Researcher: The starting design is a 72-residue minibinder against a thioesterase domain-containing protein from Petrosaviidae.

Target: MATPSEQQQQVCVAKTKGFFERLGQPIPIAAELPGFYSDLLRSCLKADRIECGRIICSFVVNHAFTNHYNTLHGGAVGCLADAVTMACAKSVAGDVELFVGETSTAYLSASRMNEEVEIDGRVVRKGRRVIVTSVEFRIKKTRRLLYTNHSTLYIMPAAKL

Starting binder: SVVSLIFFLLKRMEIVARRYARSSRGRRRLLRELRELADELSRAIEEIGDEAPGLAEEAEKAYEKAMDIVNQ

Co-folded model of the target and the binder:
Amino acid sequence: MATPSEQQQQVCVAKTKGFFERLGQPIPIAAELPGFYSDLLRSCLKADRIECGRIICSFVVNHAFTNHYNTLHGGAVGCLADAVTMACAKSVAGDVELFVGETSTAYLSASRMNEEVEIDGRVVRKGRRVIVTSVEFRIKKTRRLLYTNHSTLYIMPAAKL
Amino acid sequence: SVVSLIFFLLKRMEIVARRYARSSRGRRRLLRELRELADELSRAIEEIGDEAPGLAEEAEKAYEKAMDIVNQ
């Protein structure tokens, strides 16, 4: 029988899985919700592992995310890190309002068109009002470290009234 | 950066367009907001030049879809 803490973790994981499933599935035209941002991410980002405090995704570097040197844009690295960071935070805190207070990205090596990149996000610390995350980008086959990101997120109190 | 701006605009446009699709009130205001965001996206596409041709291509598609909604 799951303890109350384990039950909450299972709920957070289930909600995080739902988030990724909706990201990767077509939105019915009848419900029709334009997916300007979500459709772009859905074409290229796949969740491989979703656990409480740990989110691992695969991303194939493609034309939409590369510069004219055929390497992954720094801005795209930021976008991908943000998506995985938010998923990590939701996996431990659930469906709460989150605010990114600080984020830092290190660019250690480039990734090129058609390379498959693993994006490994972890919750490093969860406090009452603060979540700290660490995200590592690696070439999936060789494990070469490409980028790292560290973010601090604040959990916004529920609005009253 | 212009690349970060384009991602931000795409995300913002998605929020506004979805709100428009679900709403029976304030639809004229939401279409106005969507048009303003799409105009800003168009300027960001011009500013990006040849730096990110693939992203510019995807952003152009998004612009066209947004204007289809606005001009209905």

How does it sit?

Modeller: It uses helices 1 and 3. On helix 1, Val3 and Phe7 lie against the target around Gly75, while Leu10 through Arg22 follow the target's Leu33 to Ser38 stretch. Helix 3 flanks the target's Phe36, and the loop before it meets target His68 and His73. All structures and binding changes here are computed by a structure prediction model, not measured. The best design so far serves as the reference.

Researcher: The first round is F7M. Binder Phe7 rests against target Leu40, Phe65, Gly75, Ala76 and Cys79. What happens?

Modeller: The variant is less likely to bind, by the model, and has no reliable placement. In this setting, flexible methionine may fill the hydrophobic patch less well than a ring.

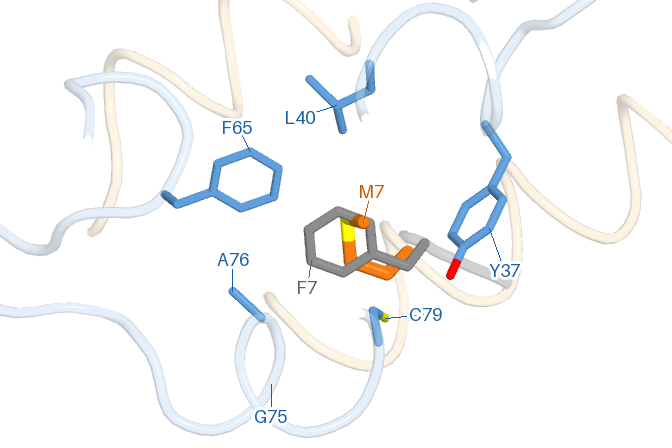
F7M beside target Tyr37, Leu40, Phe65 and Cys79, with the old side chain gray, the new one orange and target residues blue. In every panel, a dashed line is a polar contact in that particular model; a bond that most other predictions lack is treated as absent in the text.

Researcher: What about E51Y/L55I? Glu51 touches target His73 and makes a backbone hydrogen bond with His68; Leu55 grazes target Leu40, His63 and Ala64.

Modeller: The model rates binding less likely and leaves the pose uncertain. A bulky ring in the loop or a beta-branched residue in helix 3 could be responsible.

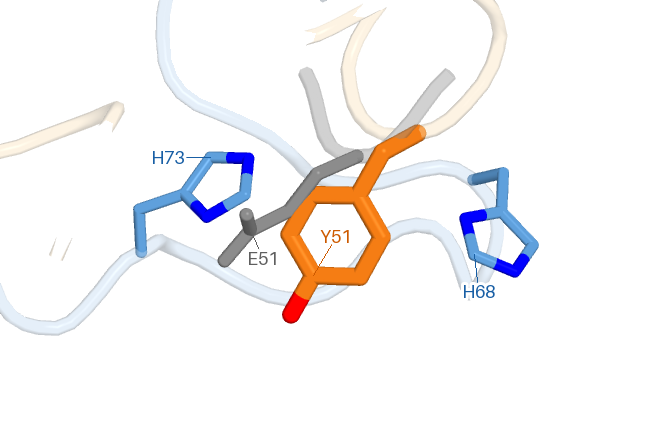
E51Y near target His68 and His73.

Researcher: And E58Y, where the glutamate lies against target Leu40?

Modeller: By the model, this one is more likely to bind, and it becomes the reference. Tyr58 keeps the Leu40 contact and hydrogen-bonds to the backbone of target Phe36 and Leu40, though binder Ala17 loses touch with Phe36. Tyrosine probably suits the spot because its ring covers a nonpolar surface while its hydroxyl reaches the backbone.

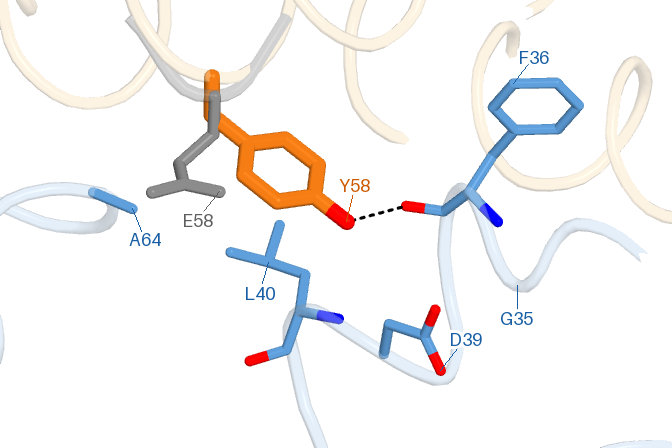
E58Y with target Phe36, Asp39 and Leu40.

Researcher: Next is S4R/F7M/E51D. Ser4 skims target Gly75, Phe7 fills its patch, now including target Tyr37, and Glu51 hydrogen-bonds to target His73.

Modeller: Binding is more likely, by the model, so all three mutations carry forward. Arg4 lies along target Gly75, Gly78 and Cys79, hydrogen-bonds to the Gly78 backbone and forms a salt bridge with Asp82, which binder Lys11 gives up. Met7 keeps target Tyr37, Leu40, Phe65 and Cys79, and Asp51 still bonds to His73. Binder Leu55 gains a backbone hydrogen bond with target Ala64. Arginine's reach and charge are a plausible cause, but nothing isolates them. F7M alone was unfavorable, so its effect may depend on its neighbors, or simply be outweighed.

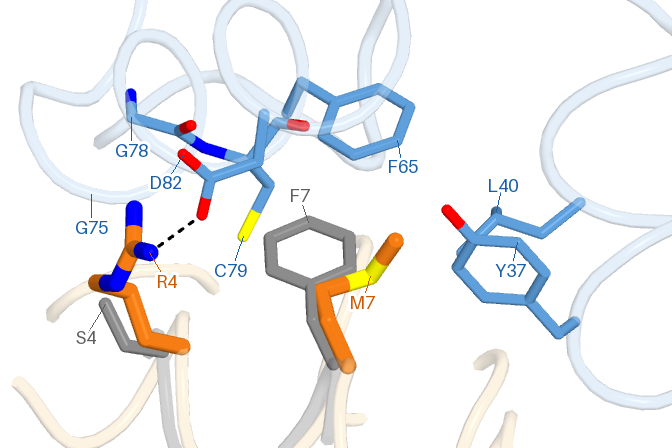
F7M and S4R with target Tyr37, Phe65, Gly78, Cys79 and Asp82.

Researcher: What of M13F/E14I/L55N? Met13 touches target Phe36, and Leu55 has that Ala64 bond. Glu14 hydrogen-bonds to the backbone of target Phe36, Tyr37 and Ser38, and to Ser38's side chain.

Modeller: This design is far less likely to bind, by the model, and finds no dependable pose. Glu14 appears to cap the start of a target helix, where backbone NH groups need acceptors. Isoleucine offers none, although the other mutations may also hurt.

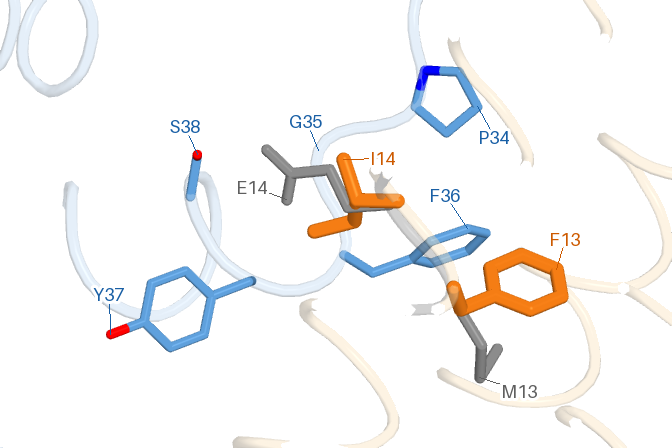
E14I and M13F overlaid on the reference pose, beside target Phe36, Tyr37 and Ser38.

Researcher: Then V3N/E14K/A21W? Val3 contacts target His73 and Gly75, Glu14 sits at that helix start, and Ala21 brushes target Leu33.

Modeller: The predicted chance of binding drops sharply, and the placement is unresolved. Lysine would put a positive donor where an acceptor seems needed. A polar residue at 3 and a bulky one at 21 could add to the cost.

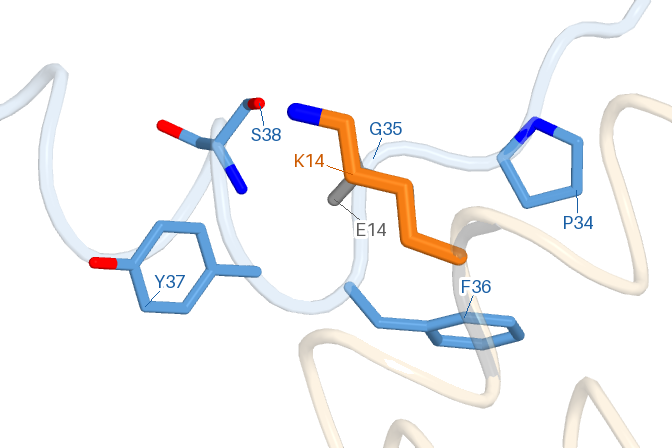
E14K overlaid on the reference pose, beside target Pro34 through Ser38.

Researcher: How does S1H/L55E fare? Ser1 is just within reach of target Gly75, and Leu55 bonds to target Ala64 through its backbone.

Modeller: It is much less likely to bind, by the model, with no trustworthy pose. Glutamate could make the same backbone bond, so perhaps its charge disturbs the packing around position 55. A role for His1 cannot be excluded.

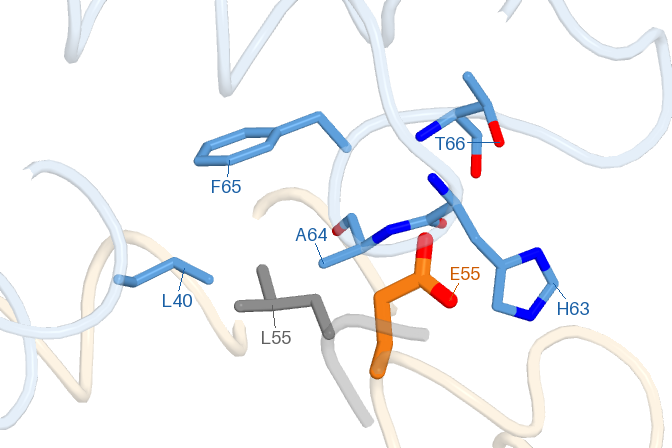
L55E near target Leu40, His63, Ala64 and Phe65.

Researcher: What about E14D, shortening the acid that bonds to target Phe36, Tyr37 and Ser38?

Modeller: The model makes it less likely to bind. Asp14 keeps those hydrogen bonds but no longer packs against target Gly35. Binder Lys65 gains target Pro34, while Arg4, Ala17 and Arg18 lose contact with target Cys79, Pro34 and Leu33, respectively. The shorter side chain may shift helix 1 to reach the same partners.

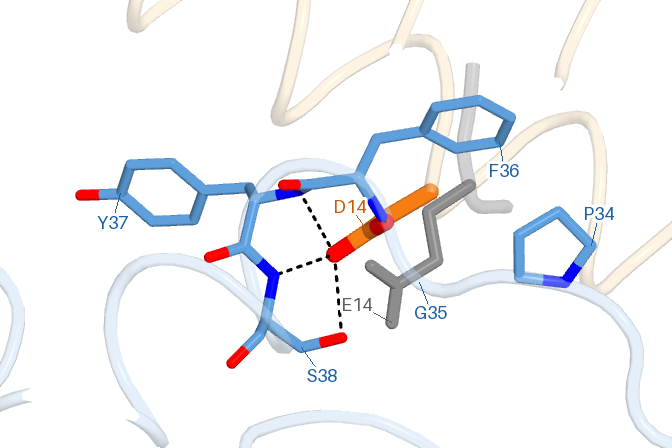
E14D with target Gly35, Phe36, Tyr37 and Ser38.

Researcher: Now A21L/R22K/K65P. Ala21 and Arg22 only graze target Leu33, and Lys65 does the same with target Phe36.

Modeller: Binding becomes far less likely, by the model, and no firm pose emerges. Those light contacts hardly explain it. Proline lacks a backbone NH and may break helix 3, which makes it the main suspect.

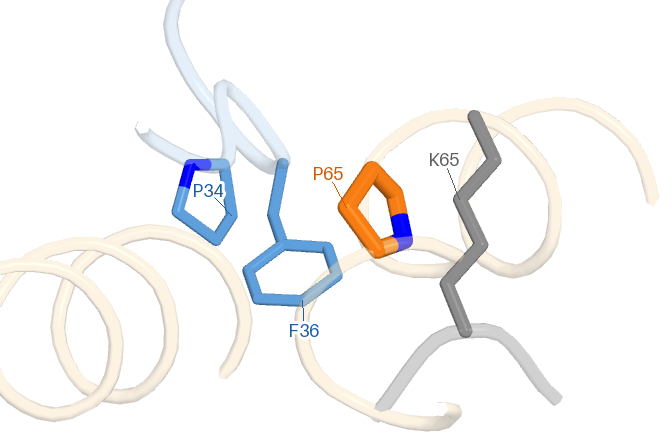
K65P overlaid on the reference pose, near target Pro34 and Phe36.

Researcher: And E14M/A17G/L55R? These replace the acid bonded to target Phe36 through Ser38, the alanine against target Pro34, and the leucine by target Ala64.

Modeller: By the model, the variant is much less likely to bind, and its position is uncertain. Methionine cannot reproduce the carboxylate's bonds, glycine tends to loosen helices, and arginine puts charge at 55. Any could contribute.

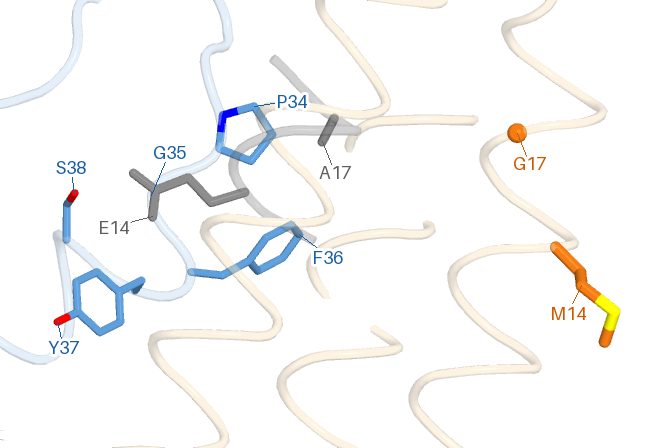
E14M and A17G overlaid on the reference pose, beside target Pro34 through Ser38.

Researcher: What does I48L do? Ile48, on helix 2, has no lasting contact with the target.

Modeller: It leaves the design less likely to bind, by the model. Leu48 also stays clear of the target, but binder Arg18 loses its hydrogen bond to the target's Pro34 backbone. Any effect seems indirect, and the cause is unclear.

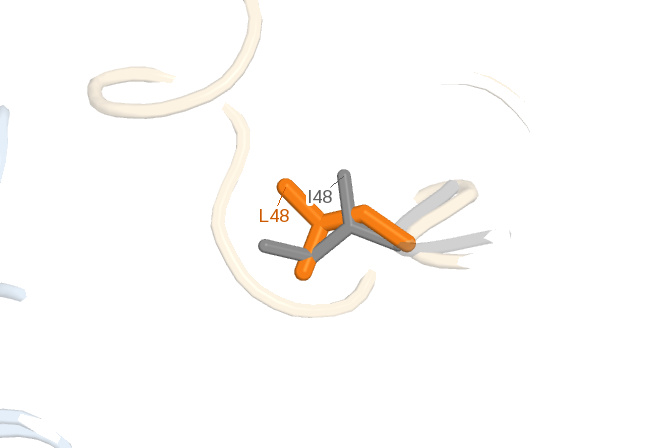
I48L, with no target residue close enough to draw.

Researcher: Next comes M13E/A52V/Y58Q. Met13 leans on target Phe36, Ala52 skims target Thr66 and His73, and Tyr58 packs and hydrogen-bonds with target Phe36 and Leu40.

Modeller: The model finds binding far less likely and cannot settle on a pose. Trading methionine and tyrosine for polar residues probably strips nonpolar cover from Phe36, though the individual effects are unresolved.

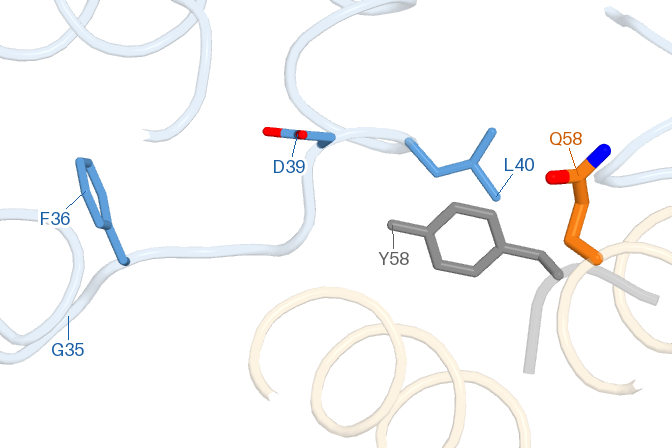
Y58Q with target Phe36, Asp39 and Leu40.

Researcher: How about A52L/K65A? Ala52 lightly touches target Thr66 and His73, as Lys65 does target Phe36.

Modeller: That pair is less likely to bind, by the model. Leu52 packs against target Phe65, Thr66 and His73, Ala65 reaches target Pro34, and binder Pro53 meets target His68. However, binder Val3 loses His73, and Glu14 loses its Phe36 backbone bond and Tyr37 packing. The new contacts may come at the expense of better ones on helix 1.

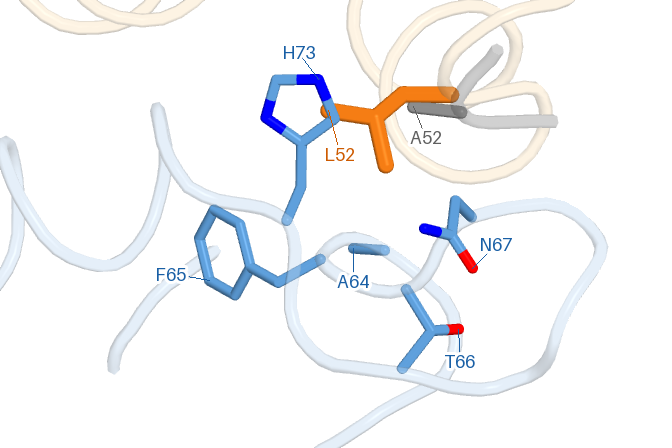
A52L with target Phe65, Thr66 and His73.

Researcher: And V3M/Y20A? Val3 sits against target His73 and Gly75, while Tyr20 makes no consistent target contact.

Modeller: This variant is more likely to bind, by the model, and takes over as the reference. Met3 keeps both contacts and extends to target Ala76, while Ala20 stays off the interface. The longer nonpolar side chain may cover this surface better, but helix-favoring alanine could help too.

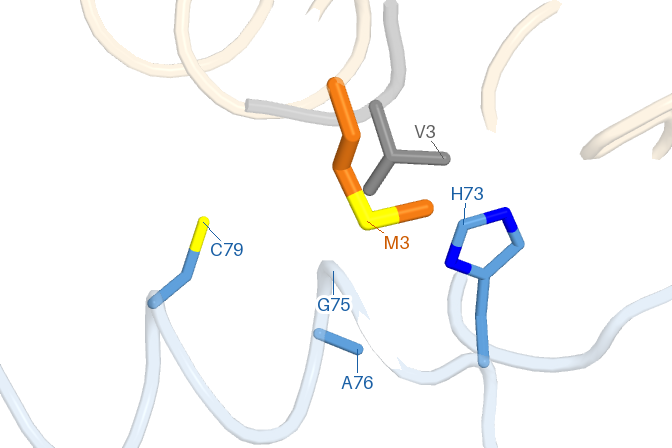
V3M with target His73, Gly75, Ala76 and Cys79.

Researcher: What happens with E14I/P53F? Glu14 holds its bonds to target Phe36 through Ser38, and Pro53 grazes target His63, Thr66, Asn67 and His68.

Modeller: Predicted binding is far less likely, with no credible placement. As with every nonacidic replacement at 14, losing the carboxylate is a likely reason, though each came with other mutations. Here, removing proline may also alter the start of helix 3.

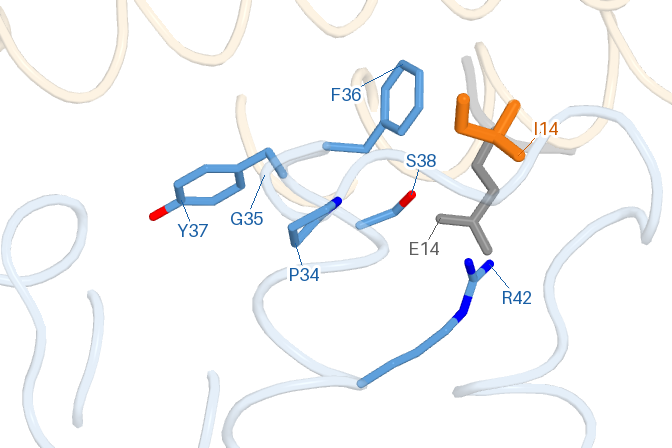
E14I beside target Gly35, Phe36, Tyr37 and Ser38.

Researcher: Then S42R/I48L/E60S, at binder positions with no regular target contact?

Modeller: It is about as likely to bind as the reference, by the model, and is not kept. The new residues remain off the target, and an added contact between binder Pro53 and target His68 brings no evident benefit.

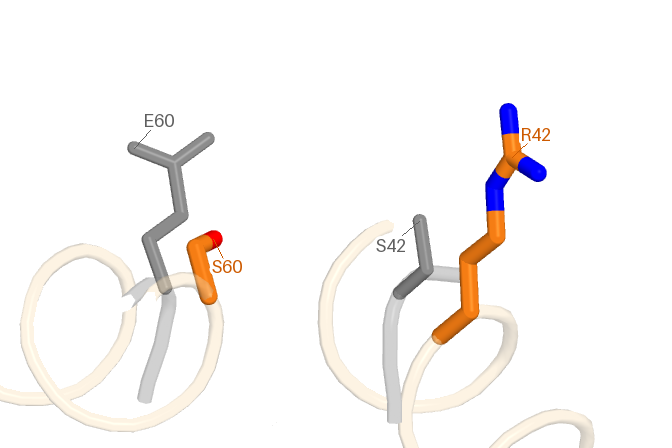
S42R and E60S, with no target residue near enough to show.

Researcher: What about just S42R/E60S, both away from the interface?

Modeller: The modelled likelihood of binding is essentially unchanged, so the reference stays. Neither new residue engages the target, which probably explains the tolerance, although binder Asp50 now touches target His68.

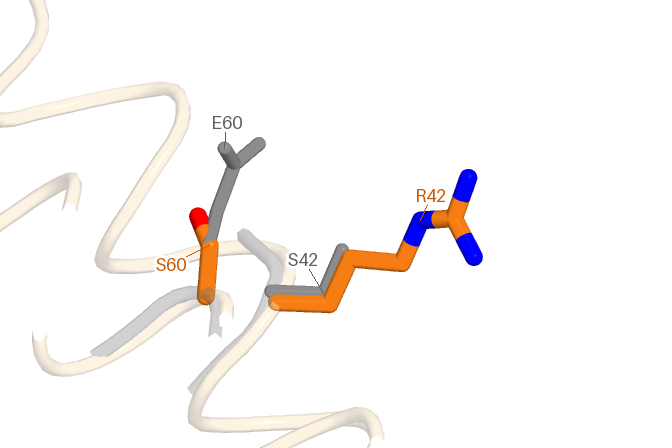
S42R and E60S, without any target residue in drawing range.

Researcher: And I48L alone on this reference, where Ile48 is still off the target?

Modeller: By the model, it is about equally likely to bind, and the reference stands. Leu48 makes no steady target contact, while binder Pro53 picks up target His68. The earlier penalty may therefore depend on background, or reflect variation between predictions.

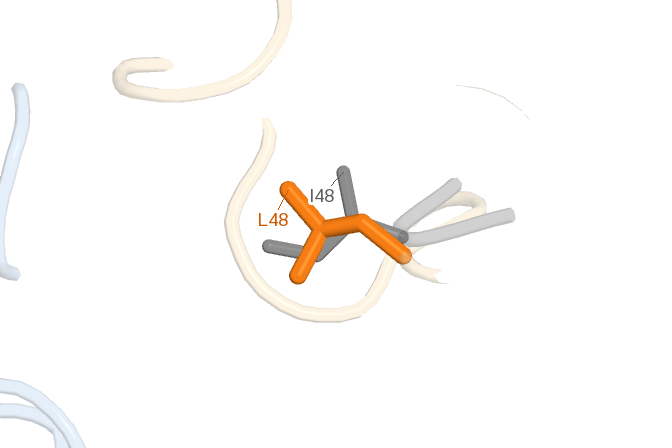
I48L, with no target residue nearby to display.

Researcher: How does R12Q do? Arg12 is on helix 1 but has no persistent target contact.

Modeller: The model sees no real change in the chance of binding, and the mutation is left out. Gln12 also misses the target, so this charge appears dispensable.

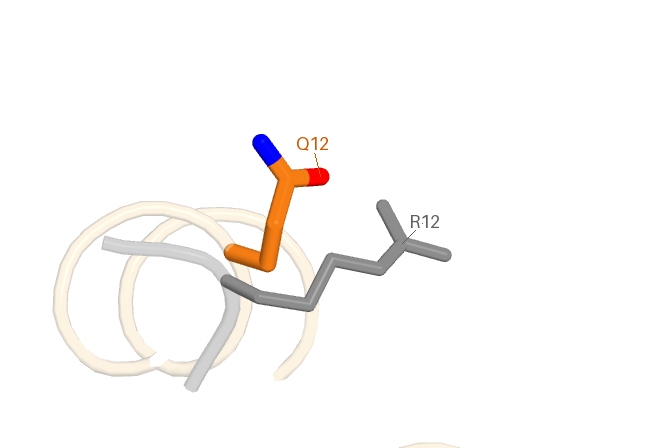
R12Q, with no target residue close enough to include.

Researcher: Which design comes out best overall?

Modeller: The one carrying V3M/S4R/F7M/Y20A/E51D/E58Y. By the model, it is far more likely to bind than the start, and its interface is confidently predicted.

Final binder: SVMRLIMFLLKRMEIVARRAARSSRGRRRLLRELRELADELSRAIEEIGDDAPGLAEYAEKAYEKAMDIVNQ

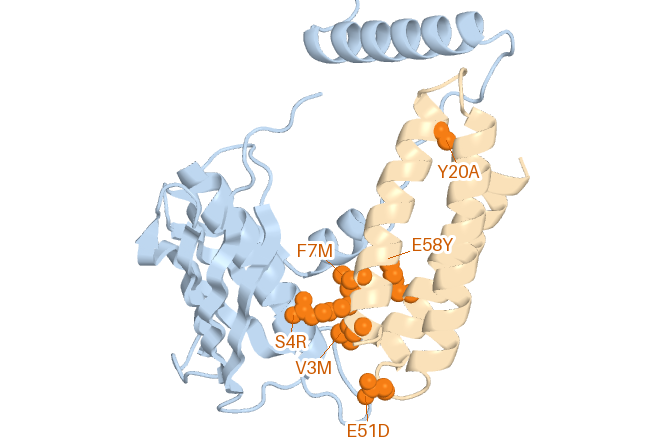
The whole final complex, with the target pale blue, the binder pale orange and side chains that differ from the start as orange spheres.

Researcher: So what does this target want from a binder?

Modeller: The predictions favor glutamate at binder position 14, bonded to the target's Phe36 to Ser38 backbone; even aspartate does less well. Tyrosine at 58, the only gain traced to a single mutation, combines packing and hydrogen bonding at target Phe36 and Leu40. Nonpolar binder residues 10, 13, 17, 62, 66 and 69 cover target Pro34, Phe36 and Tyr37, with Arg18 bonding to the Pro34 backbone.

Favored in combination are methionine at 3 against target His73 to Ala76, arginine at 4 for target Asp82, methionine at 7 in the Leu40 and Phe65 patch, and aspartate at 51 for His73. Mostly on evidence from combined mutations, the predictions argue against nonacidic residues at 14, polar ones at 55, proline within helix 3, and added bulk at 52 or 53. The substitutions at 12, 42 and 60, away from the interface, make little predicted difference.